# Substitutions in a minibinder against YodB

The target, YodB from Actinomycetes: MTIQRPRPGAADGADDRGRPSTTLVSTTQKASDGHPIEACPSFVAAMSIIGQRWSGLIIQALAKGCASFTDISHFAENLSDASLSRRLKQLESEGLIIRTVSQERPVKVRYDLTDAGRALAPVLNDITDWGERFVRHGDVTPPTRRSHRS

The starting design, a 94-residue minibinder: GEEELRERKEELIDQFYEALASVYNDEPGYYADKVLDPLEEAIKKMPEREEMKELLKERIDKFAEDYKKEAPDYEDDEEAKEFFKRIRDRLDKL

Predicted structure:
Amino acid sequence: MTIQRPRPGAADGADDRGRPSTTLVSTTQKASDGHPIEACPSFVAAMSIIGQRWSGLIIQALAKGCASFTDISHFAENLSDASLSRRLKQLESEGLIIRTVSQERPVKVRYDLTDAGRALAPVLNDITDWGERFVRHGDVTPPTRRSHRS
Amino acid sequence: GEEELRERKEELIDQFYEALASVYNDEPGYYADKVLDPLEEAIKKMPEREEMKELLKERIDKFAEDYKKEAPDYEDDEEAKEFFKRIRDRLDKL
Repeated sequence: MTIQRPRPGAADGADDRGRPSTTLVSTTQKASDGHPIEACPSFVAAMSIIGQRWSGLIIQALAKGCASFTDISHFAENLSDASLSRRLKQLESEGLIIRTVSQERPVKVRYDLTDAGRALAPVLNDITDWGERFVRHGDVTPPTRRSHRS
Repeated sequence: GEEELRERKEELIDQFYEALASVYNDEPGYYADKVLDPLEEAIKKMPEREEMKELLKERIDKFAEDYKKEAPDYEDDEEAKEFFKRIRDRLDKL
């Protein structure tokens, strides 16, 4: 087993540090005017972030004033602490949150939204409004609680 | 009283998760040790030392189990296994 470095498929090799494969280079259908019929790359990228329940919930927690790991953990009841840790690191690497570690001993750690992360707040508010209108009133049924599905 | 104890526990838990989260870093052990050293000194001074010790053991065991569920290559991730074992061993010596 000698797979020590990621094997990039990129012909250029300019940036292959584990980037997701968001390039649509294989066979694509074309509209009648010759343009590809494919998902908008910006929409696909955005949904890869907010389409995961935990990412949106973490951003909401921070927008509502949570700042510590345990604040966020309490806000997102069904999110495991390992998943929370992983998602916080991912959101930091994506530029949506800032992790600040104090020089105190023991350290103090806080999380804050970046400008990009804060810009998602109105989007998430619209998602919340949709949930209140259609899920809370029973028009749309969410998955059952984790005790039944996980 | 109870509110002050709860807040103290949460601060220590936040610090502990900072150490545990380094399992996702390129160099997890070194940073974790730097976080844990002063945390352990703080716990040694607490009257609730044994309670905190048991609490953190439960938290790392749960964390590692959940990490395993969400890491499809965990069976081959000896670095993560050793990382969790080493931290668990540190708690045992507290």

The site spans the target's helical residues Phe69, Thr70 and Asp81 to Lys89, strand residues Arg99 and Val109, and loop residues Ser80, Arg105 and Pro106. Every structure and binding effect here is computed, and none is measured. Substitutions are always in the binder, and the starting design is the first running best.

## 1. A71L + Y74E

The binder's loop residues Ala71 and Tyr74 make no steady target contact. Does predicted binding go up, down or stay flat after A71L + Y74E?

Down. Neither new side chain engages the target, so the contacts leave the drop unexplained.

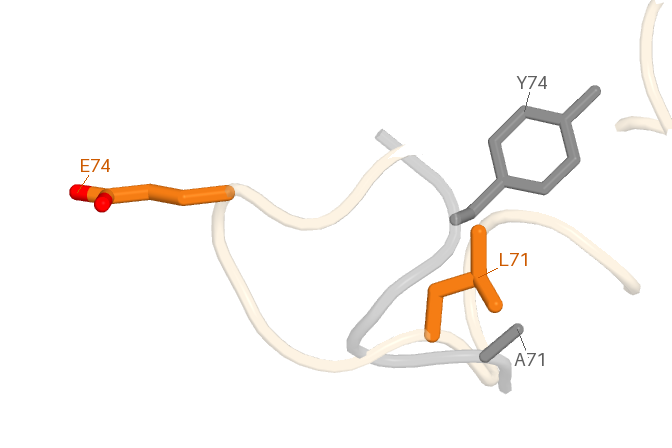
A71L + Y74E, with old side chains gray and new ones orange; target residues, blue elsewhere, are too distant to appear. Here and below, any dashes link polar atoms that lie close in one sampled model; the text follows the consensus of the predictions, so the two can differ.

## 2. D14Q + E18I + F63W

In the binder's helix 1, Asp14 hydrogen-bonds to the target's Thr70 and the Phe69 and Thr70 backbone, while Glu18 salt-bridges to Arg99 and touches Val109. Phe63, in binder helix 3, rests against target Asp81, Ala82 and Ser85. How would this design fare against the running best?

Likely far worse, with no reliable placement on the target. Isoleucine cannot form the salt bridge, though any of the three changes could be responsible.

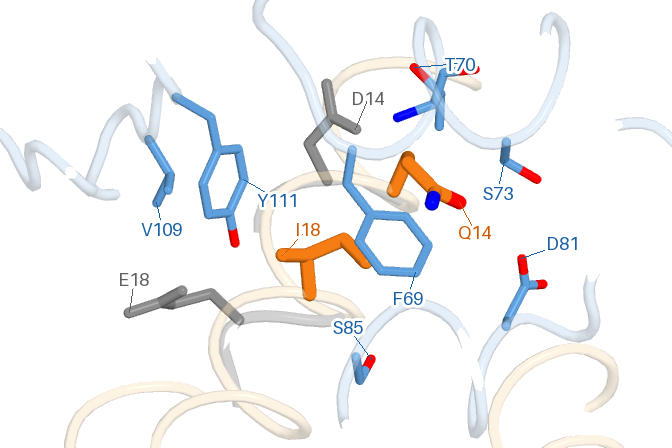
E18I and D14Q, overlaid on the earlier pose, near target Phe69, Thr70 and Val109.

## 3. L39W + F63M + E70A

Binder Leu39, in helix 2, grazes target Pro106. Binder Phe63 covers the Ala82 patch, and Glu70, also in helix 3, hydrogen-bonds to target Ser83. Are these substitutions harmful or helpful?

Very harmful, the prediction suggests, and the binding mode becomes uncertain. Losing both an aromatic ring and a hydrogen-bond acceptor may loosen helix 3's hold.

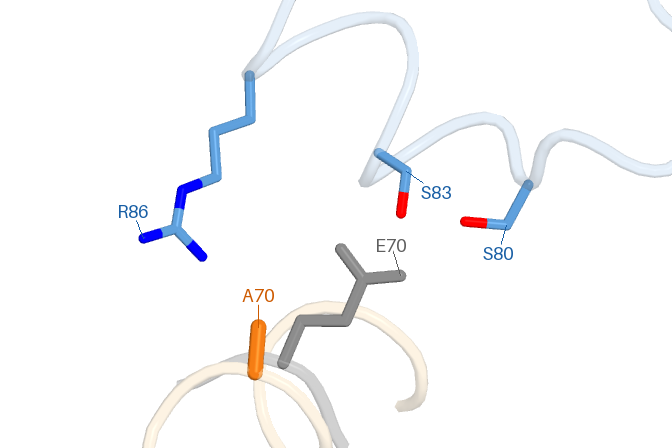
E70A, overlaid on the earlier pose, beside target Ser80, Ser83 and Arg86.

## 4. E11I + E18Q

Binder Glu11, in helix 1, has no steady target partner, while Glu18 pairs with target Arg99. Up, down or flat?

Predicted binding falls sharply, leaving no dependable complex. Glutamine keeps glutamate's shape without its charge, which may matter beside arginine, but E11I could also contribute.

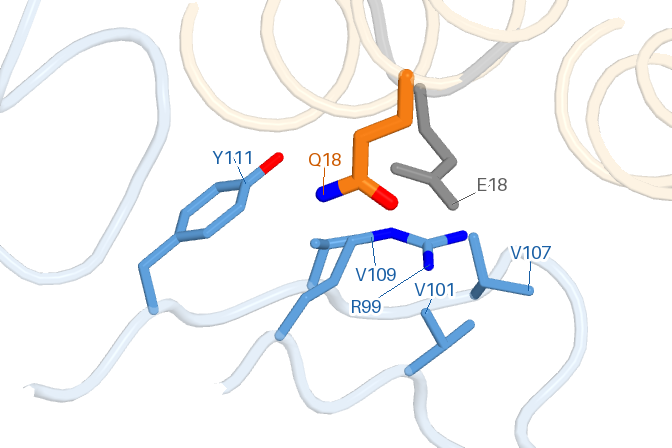
E18Q, overlaid on the earlier pose, near target Arg99 and Val109.

## 5. Y17K + E70K

The binder's Tyr17, in helix 1, lies against target Phe69 and Asp81 and hydrogen-bonds to the latter. Binder Glu70 bonds to target Ser83. How would two lysines compare with the running best?

Likely far worse, and the pose is unresolved. Lysine lacks tyrosine's flat surface, and at position 70 it may be repelled by the target's nearby Arg86.

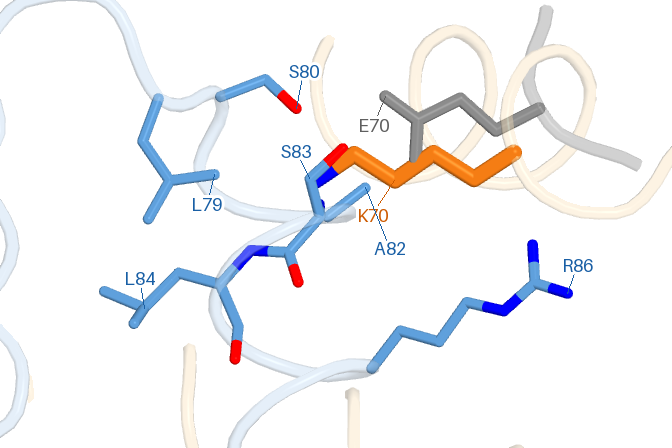
E70K, overlaid on the earlier pose, among target Ser80, Ser83 and Arg86.

## 6. E70Y + D76E

Binder Glu70 meets target Ser83, while binder Asp76 sits in a loop with no lasting target contact. Is the pair harmful or helpful?

Apparently very harmful to predicted binding, with no trustworthy arrangement. D76E is conservative, so suspicion falls on replacing the carboxylate with a bulky ring.

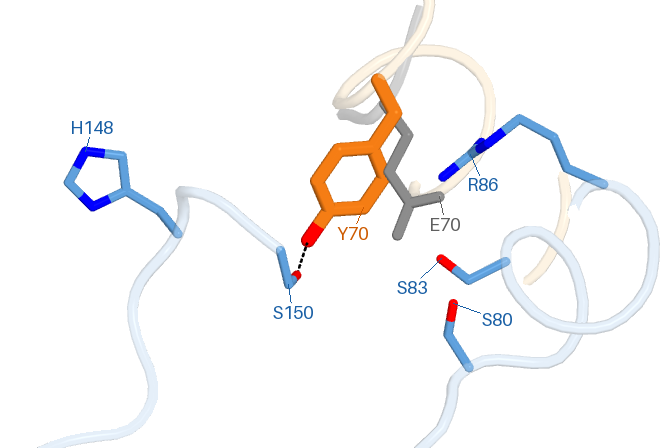
E70Y with target Ser80, Ser83 and Arg86.

## 7. D14T + F63Y + E70Q

The binder's Asp14, Phe63 and Glu70 engage the target around Thr70, Ala82 and Ser83, respectively. Which way does binding move?

Far down in the prediction, with no settled position. All three replacements can hydrogen-bond, which suggests that polarity alone is insufficient and that charge or exact fit matters.

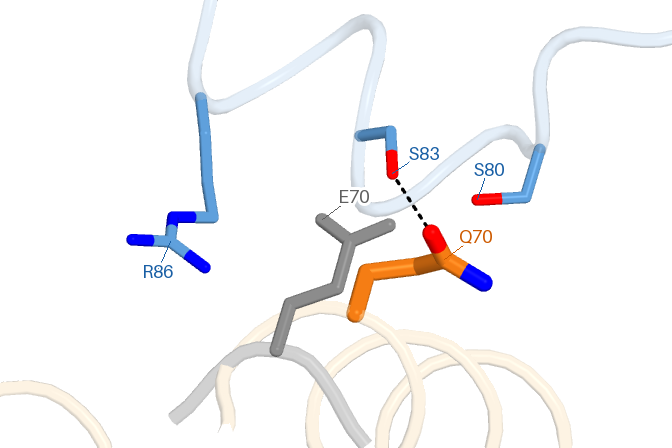
E70Q near target Ser80, Ser83 and Arg86.

## 8. F63V + D66L + E70D

Along binder helix 3, Phe63, Asp66 and Glu70 meet the target's Ala82 patch, Ser80 and Ser83. How would this design fare?

Likely far worse than the running best, with its docking in doubt. Valine covers less surface, leucine puts hydrocarbon beside a serine, and aspartate shortens the reach; any could matter.

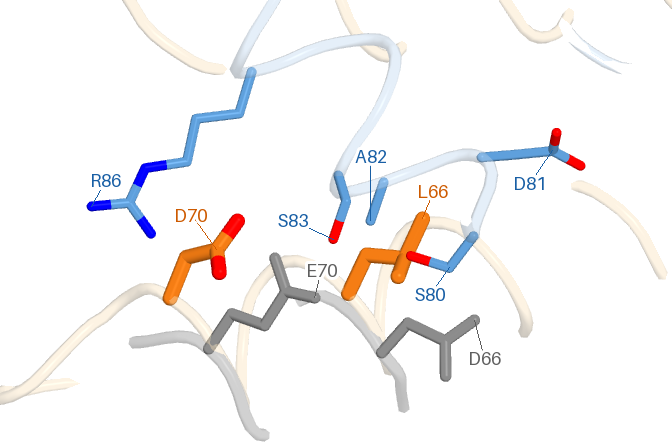
E70D and D66L, overlaid on the earlier pose, along target Ser80 to Ser83 and Arg86.

## 9. I13A + Y31R + E70R

Binder Ile13, in helix 1, leans on target Thr70. Binder Tyr31, in helix 2, hydrogen-bonds to target Arg99, as Glu70 does to Ser83. Harmful or helpful?

Strongly harmful, as modelled, and no clear complex emerges. The new arginines may be repelled by the target's Arg99 and Arg86, while alanine offers less packing.

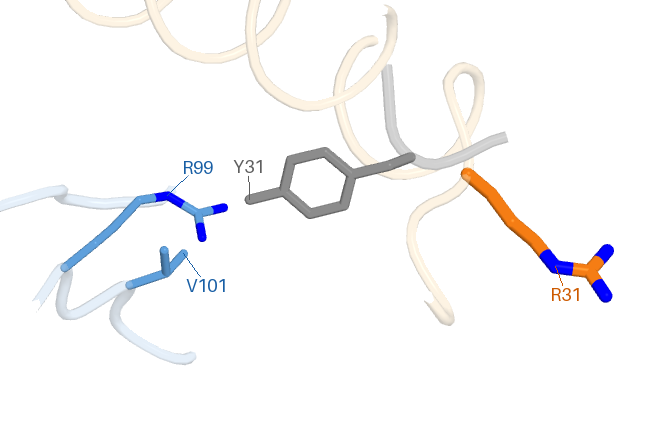
Y31R, overlaid on the earlier pose, near target Arg99 and Val101.

## 10. Y17P + K34R + E70D

Binder Tyr17 touches target Phe69 and Asp81, and Glu70 touches Ser83. Binder Lys34, in helix 2, has no steady partner. Up, down or flat?

Steeply down, by prediction, with no credible pose. Proline removes the ring and may distort helix 1, so this says little about the milder substitutions.

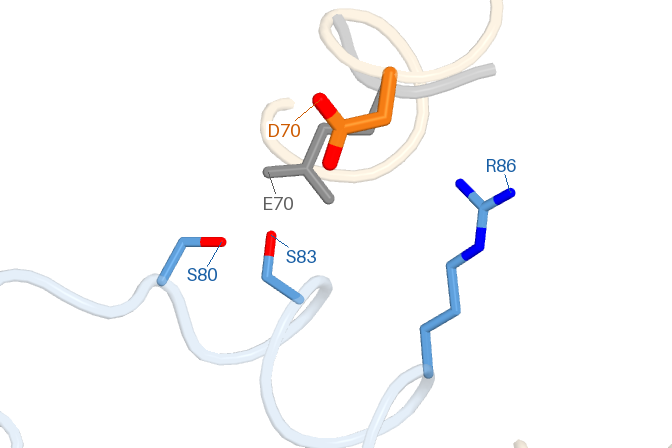
E70D, overlaid on the earlier pose, beside target Ser80, Ser83 and Arg86.

## 11. E10D + F63A

The binder's Glu10, in helix 1, only brushes target Thr70 and His74, whereas Phe63 sits against Asp81, Ala82 and Ser85. How would shortening both compare with the running best?

Likely far worse, with the placement uncertain. Losing the ring is the more plausible cause, since designs with larger, smaller or more polar residues at 63 all fare badly, though none changes it alone.

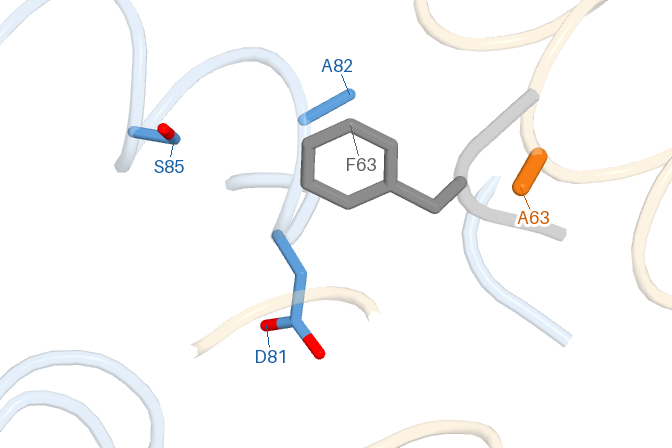
F63A facing target Asp81, Ala82 and Ser85.

## 12. Y17K + N25Y + D66T

Binder Tyr17 contacts target Phe69 and Asp81, and Asp66 contacts Ser80. The binder's loop residue Asn25 hydrogen-bonds to target Lys89. Do these substitutions harm or help?

They are predicted to do great harm, leaving no reliable interface. Lysine might pair with Asp81, but neither design carrying it holds up, hinting that the ring matters.

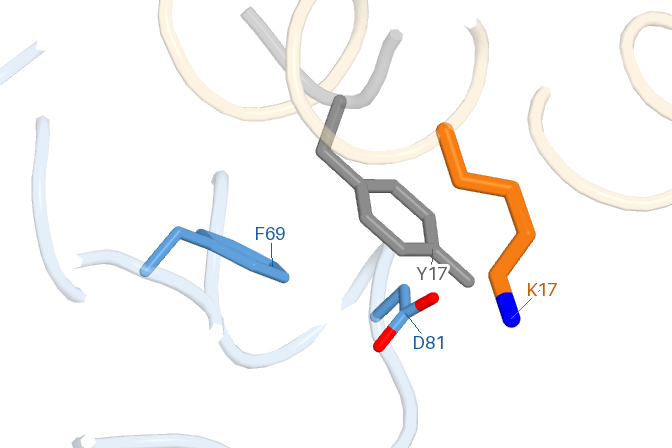
Y17K near target Phe69 and Asp81.

## 13. A21G + Y24F + A71L

In binder helix 1, Ala21 grazes target Ser85, while Tyr24 lies against Ser85, Arg86 and Lys89 and hydrogen-bonds to the Ala82 backbone. Binder Ala71 has no steady contact. Up, down or flat?

Predicted binding goes up, making this the running best. Binder Phe24 gives up the hydrogen bond but keeps the packing, and Gly21 still skims Ser85. Binder Leu71 now reaches target Arg86, and Glu70 gains a hydrogen bond to Ser80.

Nonpolar contact along the arginine's side chain may outweigh the lost bond. Yet A71L also appears in design 1, without that contact, so its effect may depend on the accompanying changes.

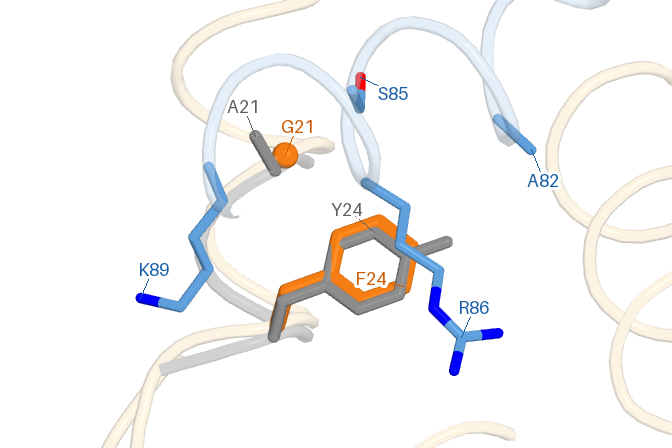
Y24F and A21G beside target Ala82, Ser85, Arg86 and Lys89.

## 14. L5Q + K34Y

In the running best, binder Leu5, in helix 1, has no steady target contact, and Lys34 lightly touches target Arg105. How would this pair fare?

Likely better, and it becomes the running best. Binder Gln5 remains out of contact, while Tyr34 brushes target Arg105 and Val107. Removing a positive charge near arginine may help, but such faint contacts explain little, and neither substitution is tested alone.

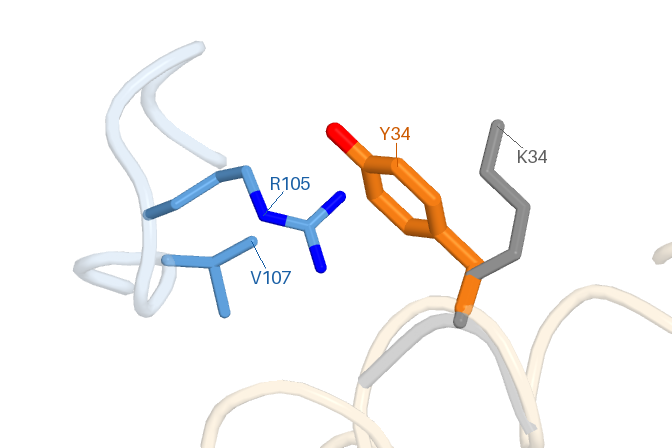
K34Y near target Arg105 and Val107.

## 15. E11I + V35Y + E75L

Binder Glu11 and loop residue Glu75 lack steady target partners, and Val35, in helix 2, just reaches target Val107. Harmful or helpful?

Very harmful, according to the prediction, with no dependable pose. The old contacts do not explain this; tyrosine may crowd the interface, or losing two acids may weaken attraction to the target's basic residues.

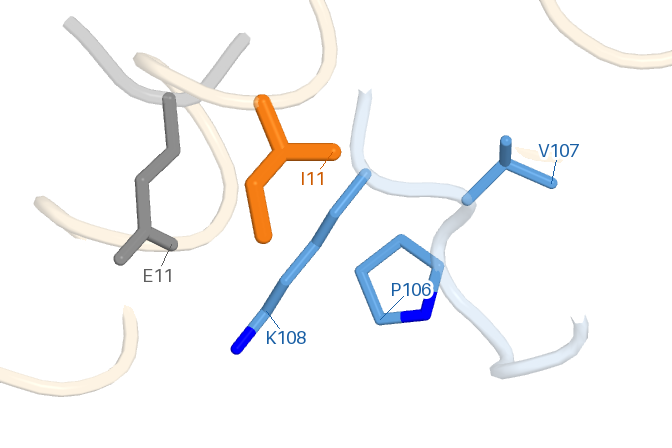
E11I near target Pro106, Val107 and Lys108.

## 16. E11I + E18Q + Y74E

Binder Glu18 pairs with target Arg99 and touches Val109, while Glu11 and Tyr74 make no steady contact. Where does binding go?

Far down, as computed, and the complex is again uncertain. As in design 4, the lost salt bridge is a plausible cause, but E11I accompanies a large drop wherever it appears.

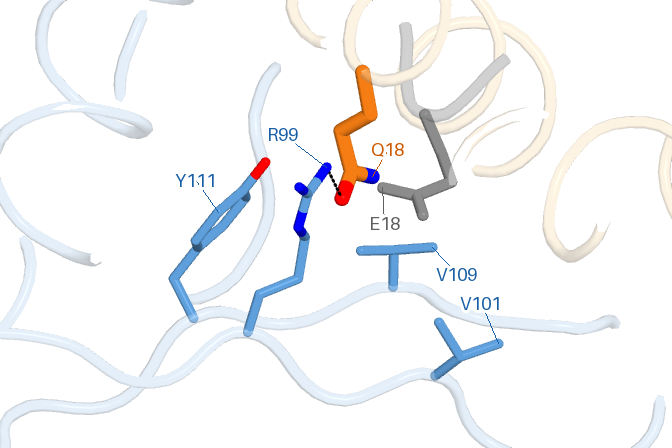
E18Q with target Arg99, Val101, Val109 and Tyr111.

## What the target wants

The best overall is design 14, carrying L5Q + A21G + Y24F + K34Y + A71L: GEEEQRERKEELIDQFYEALGSVFNDEPGYYADYVLDPLEEAIKKMPEREEMKELLKERIDKFAEDYKKELPDYEDDEEAKEFFKRIRDRLDKL

Its predicted binding is far better than the starting design's, and its modelled interface is confident. In this final complex, binder Glu27 salt-bridges to target Arg99, and Glu70 meets Arg86 as well as Ser83. Steady contacts from binder Tyr31 and Leu71 no longer appear.

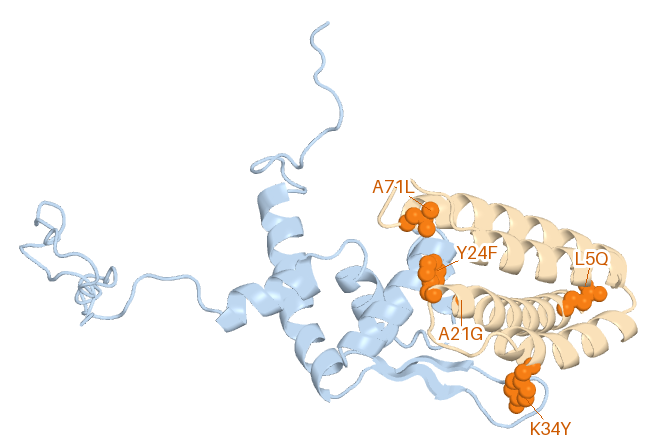
The final complex, with the target pale blue, the binder pale orange and the changed side chains as orange spheres.

The predictions favor keeping the binder's acids: Asp14 at the target's Phe69 and Thr70 backbone, Glu18 at Arg99, Asp66 at Ser80 and Glu70 at Ser83. They also favor aromatic rings, with binder Tyr17 against target Phe69 and Asp81, Phe63 over Asp81, Ala82 and Ser85, and Phe24 against Ser85 and Arg86. Binder Ile13, Gln15, Asn25 and Pro38 complete the interface at target Thr70, Pro106, Lys89 and the Arg105 loop.

The predictions argue against positive charges facing the target's arginines, against replacing binder Tyr17, Glu18, Phe63 or Glu70, and against E11I. Every design changes several residues, so these are inferences from combinations. The predicted gains come from leaving those anchors intact and adjusting the residues around them.